# Reading a nanobody interface on an ArnR1-like winged helix protein

Target sequence: MTRRTRAEVILNILTLASNGVTKTRLMYHCNMNYMHFNRYLKELLEAELIQELKTNSAEGIIRKYKTTEKGMQLVEILRKAKEYINI

Starting nanobody (VHH): QVQLQESGGGLEQPGGSLRLSCATSGVISSIIEIGWYRQAPGKQRELVATFDIDGNTDYADFVEGRFTISRDNAKNTVYLQMNGLRPEDTAVYYCHADLDDARRDIDLEYWGQGTQVTVSS

Structure prediction before any mutation:
Amino acid sequence: MTRRTRAEVILNILTLASNGVTKTRLMYHCNMNYMHFNRYLKELLEAELIQELKTNSAEGIIRKYKTTEKGMQLVEILRKAKEYINI
Amino acid sequence: QVQLQESGGGLEQPGGSLRLSCATSGVISSIIEIGWYRQAPGKQRELVATFDIDGNTDYADFVEGRFTISRDNAKNTVYLQMNGLRPEDTAVYYCHADLDDARRDIDLEYWGQGTQVTVSS
């Protein structure tokens, strides 16, 4: 089903990443393929709504994504808007 | 762990062609996305092309159909065929891989050391 709005997708991503999450877990919970998810992720990173957290390890670079303070403000705005209209 | 080794860079004239290779080794079955990034002096590293586990490809807009990513699974090698080269394509090209380590709920990324592509002006 592809009837979700862009705002719903963004709200889900930012909510799921509020405490830090892997890209793989985000994609799984958002039910998206890599190409579609990477497009959203790029836009959210460029808008500084989400940030990468990188840690060097002996096994490689560990990468997670966490919603920024700006991103959490957008989450609250979208949740409030949802009380008034369907988004 | 995964290791990435690039080769095939060099000096070309505008309109020329190069084929970059990225040999992969190690636990390559965990790779969920592999591709190419580039970095010109004084610029940030930018995506060029990717190949995901489902076989989908994605290209940056500046590629404009000039580059093709492909894979030879028998050789564990990913290629970037670069045609119609322009001076603005001059950069170090890096192979990049994303891996899913589901056992520890972490994602890992690996970078090659890079291969220089220079297109004369």

The target is an ArnR1-like winged helix-turn-helix domain-containing protein from a Candidatus Bathyarchaeota archaeon. The site includes a helical face (Lys23, Thr24, Arg25, Tyr34, Met35, Asn38, Arg39), the loop residues Thr22, Asn33 and Glu59, and strands carrying Lys54 and Gly60 to Arg63.

All structures and binding effects here are computed, not measured. Numbering is sequential along each chain, with no antibody scheme applied. Mutations are always in the nanobody, and each mutant is made from and compared with the working design, the best so far.

## 1. D98Y/L108R

In CDR3, Asp98 forms salt bridges with the target's Lys23 and Arg63, while Leu108 rests against its Glu59, Gly60 and Ile62. The double mutant comes out behind in the prediction and is dropped. It yields no reliable pose, so its contacts cannot be read, and neither mutation can be blamed alone.

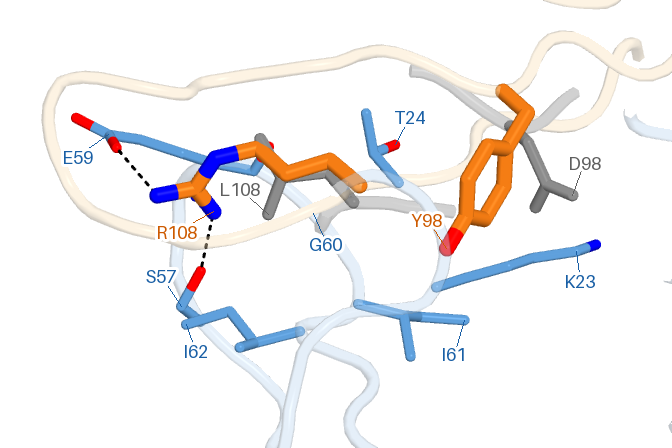
D98Y/L108R, with old side chains in gray, new ones in orange and target residues, including Lys23, Glu59 and Ile62, in blue. Only one of the repeated predictions is pictured each time, with dashes for its possible hydrogen bonds; the text goes by what most predictions agree on, which may be fewer bonds.

## 2. N56T

Asn56, in CDR2, has no consistent contact with the target. Predicted affinity is essentially unchanged with threonine, and the starting sequence remains the working design. Thr56 does not engage the target either, which probably explains the indifference.

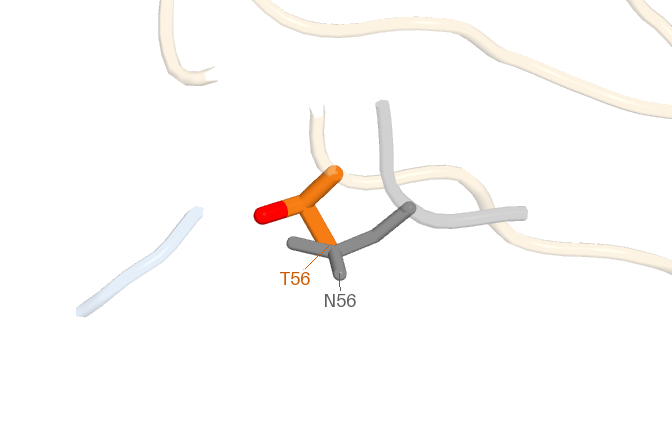
N56T, with no target residue near enough to draw.

## 3. D52F

Asp52 of CDR2 lies against the target's Tyr34. With phenylalanine the modelled interaction gets stronger, and D52F enters the working design.

Phe52 contacts Tyr34, Met35 and Asn38. Nearby, the binder's Asp54 gains packing on Tyr34 and a hydrogen bond to its backbone, and Asp58 meets Met35. An aromatic ring plausibly suits this tyrosine and methionine surface better than a carboxylate, which is costly to strip of water.

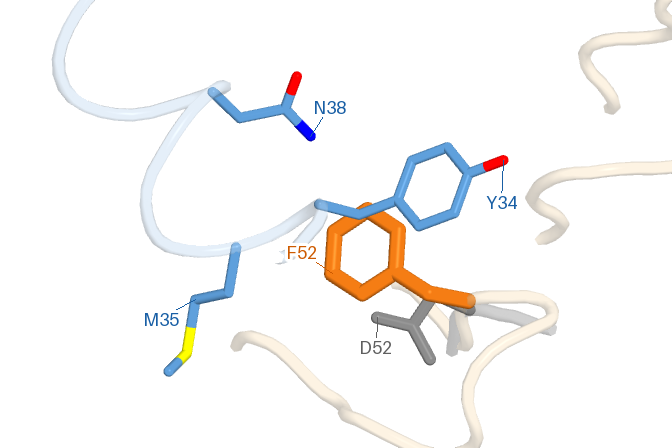
D52F beside target Tyr34, Met35 and Asn38.

## 4. L108V

Leu108 spans the target's Glu59, Gly60 and Ile62. Predicted affinity falls with valine, so leucine stays. Val108 touches only Gly60; it is still hydrophobic, but apparently too short to cover the patch.

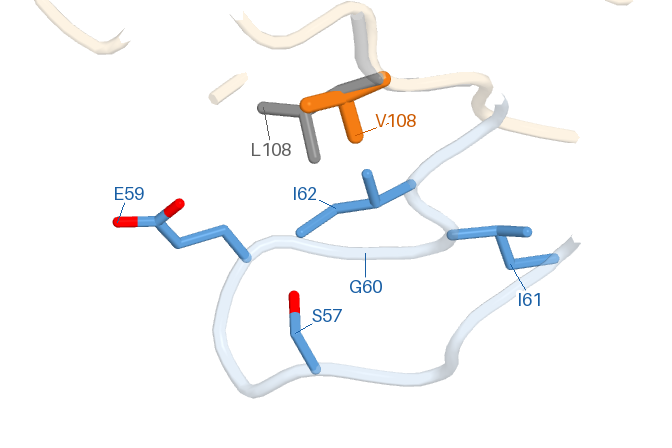
L108V near target Glu59, Gly60 and Ile62.

## 5. Y110F

Tyr110, in CDR3, packs against the target's Glu59 and Gly60 and hydrogen-bonds to the Glu59 backbone. Removing its hydroxyl is predicted to be tolerated, without benefit, and tyrosine is retained. Phe110 loses the hydrogen bond but keeps the packing, suggesting that the ring matters more.

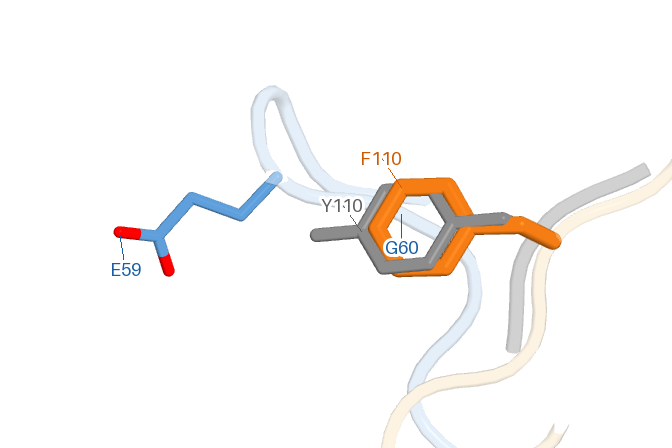
Y110F beside target Glu59 and Gly60.

## 6. D54S/D100P

Asp54 in CDR2 contacts the target's Tyr34 and hydrogen-bonds to its backbone; Asp100 in CDR3 leans on its Thr24. The pair is inferior by the score and is discarded. The complex cannot be modelled with confidence. Serine might weaken the Tyr34 contact, or proline might distort CDR3, but this mutant cannot separate those possibilities.

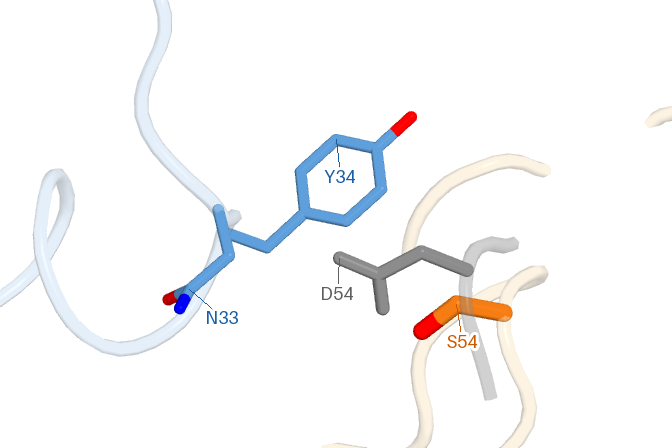
The D54S mutation near target Asn33 and Tyr34.

## 7. L108R

Leu108, lying across the target's Glu59, Gly60 and Ile62, now becomes arginine on its own. The modelled interaction gets weaker, and the mutation is rejected.

Arg108 packs against Glu59 and forms a salt bridge with it, but leaves Gly60 and Ile62. An exposed ion pair seems a poor exchange for nonpolar coverage.

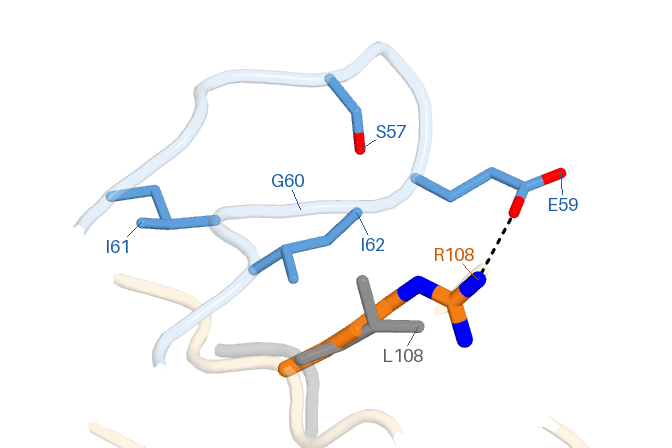
L108R near target Glu59, Gly60 and Ile62.

## 8. D54Y

Asp54 holds the target's Tyr34 through packing and a hydrogen bond to the backbone. Tyrosine here is predicted to be damaging, so aspartate stays. Tyr54 finds no lasting contact, and the binder's Asp58 loses touch with Met35. The position probably needs a compact hydrogen-bonding group more than a large ring.

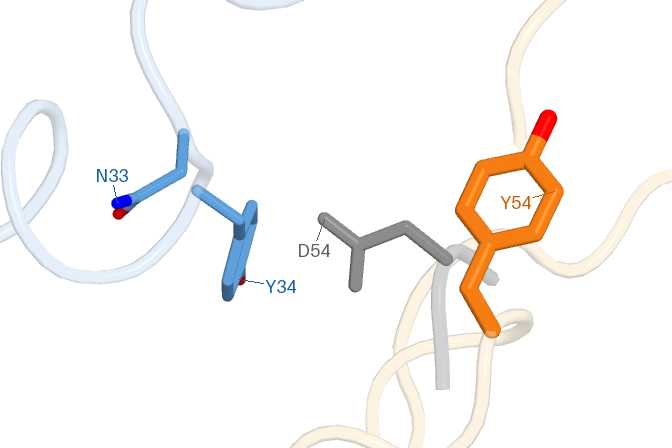
D54Y near target Asn33 and Tyr34.

## 9. N56P

In the working design, Asn56 just grazes the target's Asn33. Proline comes out level in the prediction and is not adopted. Pro56 makes no persistent contact, but there was probably little to lose. Elsewhere, the binder's Gln1 gains packing against Glu59, with no evident benefit.

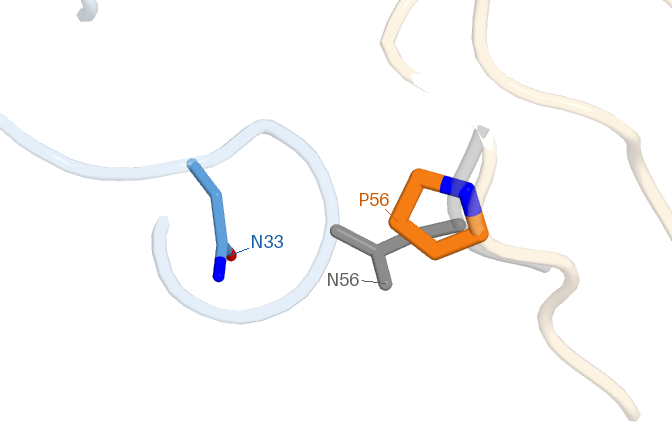
N56P near target Asn33.

## 10. D100E

Asp100 sits against the target's Thr24. Lengthening it to glutamate leaves predicted affinity about the same, and the working design is unchanged. Glu100 keeps both the charge and the Thr24 contact, so the extra carbon appears to offer nothing new.

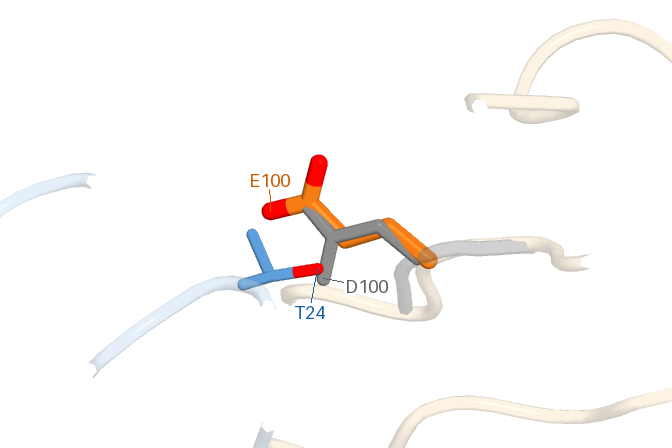
D100E beside target Thr24.

## 11. L108F

Leu108, still on the target's Glu59, Gly60 and Ile62, is replaced by phenylalanine. Predicted affinity rises, and L108F joins D52F in the working design.

Phe108 touches the same residues, so new partners do not explain the gain. A broad, flat ring may cover the surface more fully, especially where Gly60 leaves the backbone exposed. This would also fit valine and arginine, which both give up part of the patch.

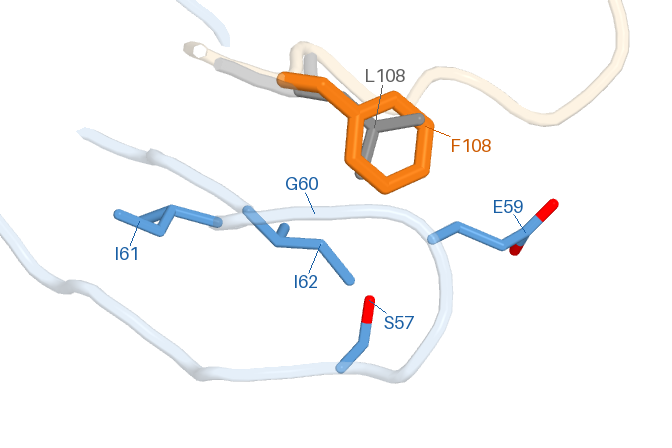
L108F against target Glu59, Gly60 and Ile62.

## 12. R104Y

Arg104 of CDR3 forms a salt bridge with the target's Glu59. With tyrosine, the modelled interaction gets much weaker, and arginine is kept. Tyr104 has no stable partner on the target. The size of the loss suggests that this charge pair helps anchor CDR3, a role a neutral ring cannot take over.

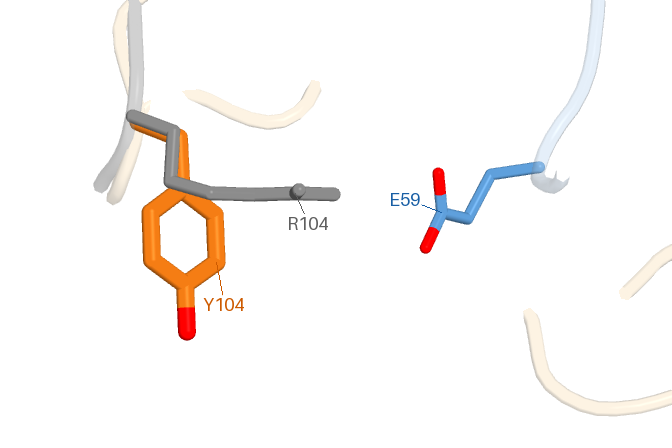
R104Y near target Glu59.

## 13. D98Q

Asp98 pairs with the target's positively charged Lys23 and Arg63. The glutamine mutant falls behind in the prediction and is set aside.

Gln98 hydrogen-bonds to Arg63, but the salt bridges are gone, and a new hydrogen bond from the binder's Asp105 to Thr22 does not compensate. This basic pocket likely calls for a negative charge.

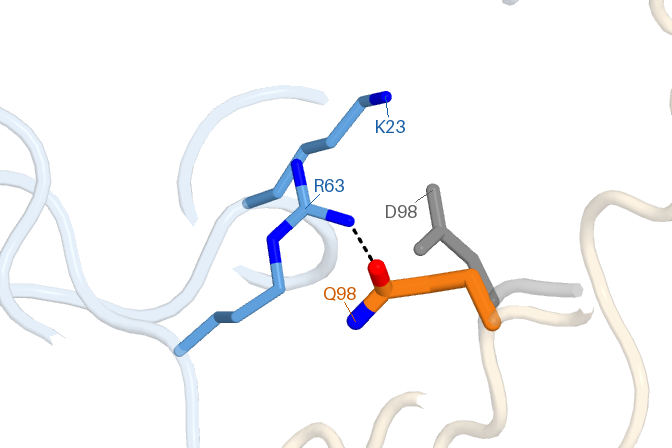
D98Q near target Lys23 and Arg63.

## 14. N56T

Asn56, lightly brushing the target's Asn33, is again changed to threonine. This time the mutation is predicted to be advantageous, and it is carried forward.

Thr56 packs against Asn33 and hydrogen-bonds to the backbone of Met35. Mutant 2 lacked Phe52 and Phe108. Phe52, in the same loop, may bring CDR2 close enough for threonine to engage, so a mutation's value can depend on its background.

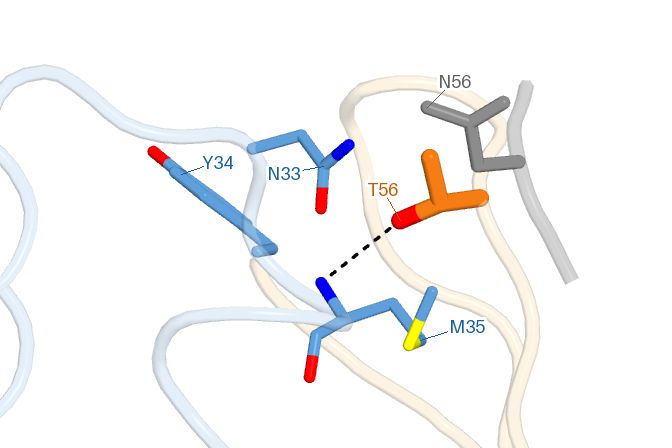
N56T beside target Asn33, Tyr34 and Met35.

## 15. S29Y

Ser29, in CDR1, makes no regular contact with the target. The tyrosine mutant is superior by the score and becomes the working design.

Tyr29 hydrogen-bonds to the target's Glu59, and the binder's Ile32 gains packing on Thr24. The longer side chain presumably carries a hydroxyl across a gap that serine cannot span.

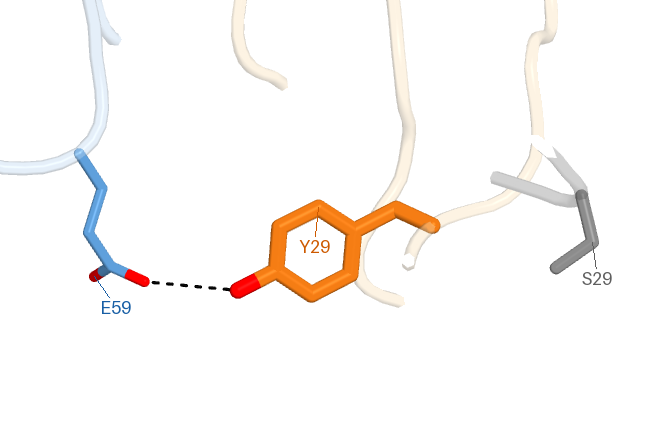
S29Y near target Glu59, with the previous binder overlaid on the new pose.

## 16. L99M/D100H

In CDR3, Leu99 has no sustained target contact, while Asp100 touches the target's Thr24. The double mutant comes out ahead in the prediction, and both mutations are kept.

Met99 remains out of contact, His100 still meets Thr24, and a hydrogen bond from the backbone of the binder's Tyr59 to the target's Arg39 disappears. These contacts do not explain the gain, and neither mutation can be credited alone.

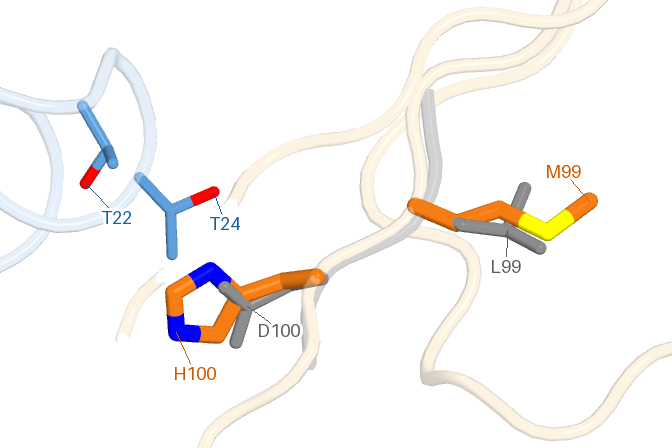
L99M/D100H near target Thr22 and Thr24.

## The resulting design

The best design overall carries S29Y/D52F/N56T/L99M/D100H/L108F. It comes out far ahead of the start in the prediction, with a confidently modelled interface.

Final sequence: QVQLQESGGGLEQPGGSLRLSCATSGVIYSIIEIGWYRQAPGKQRELVATFFIDGTTDYADFVEGRFTISRDNAKNTVYLQMNGLRPEDTAVYYCHADMHDARRDIDFEYWGQGTQVTVSS

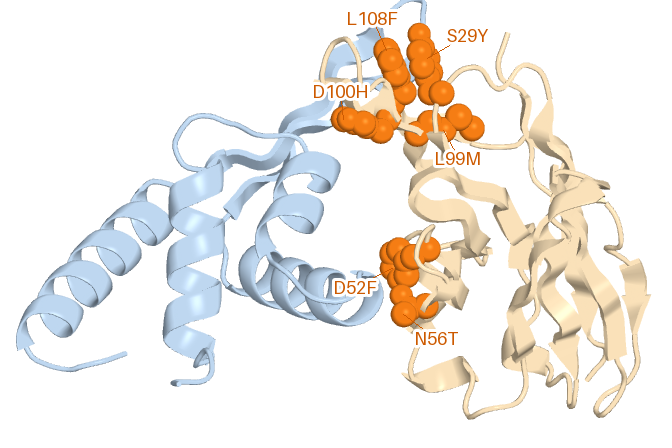
The final complex, with the target in pale blue, the binder in pale orange and the side chains that differ from the start as orange spheres.

## What the target wants from a binder

The predictions favor aromatic side chains on two patches: Phe52 on the target's Tyr34 and Met35, and Phe108 across its Glu59, Gly60 and Ile62. Beside Phe52, they prefer compact polar residues, Asp54 and Thr56, that bond to the target's backbone. At binder position 110, either tyrosine or phenylalanine serves.

They also favor matched charges, with Arg104 facing the target's Glu59 and Asp98 facing its Arg63, while Tyr29 adds a hydrogen bond to Glu59. The binder's Asp107 and Glu109 pair backbone to backbone with the target's Arg63 and Ile61, and its Glu33, Asp105 and Glu109 meet basic target residues. These look important in the model, though no mutant tests them.

The predictions argue against a shorter or positively charged side chain at binder position 108, a bulky ring at 54, and loss of the charge at 98 or, above all, at 104.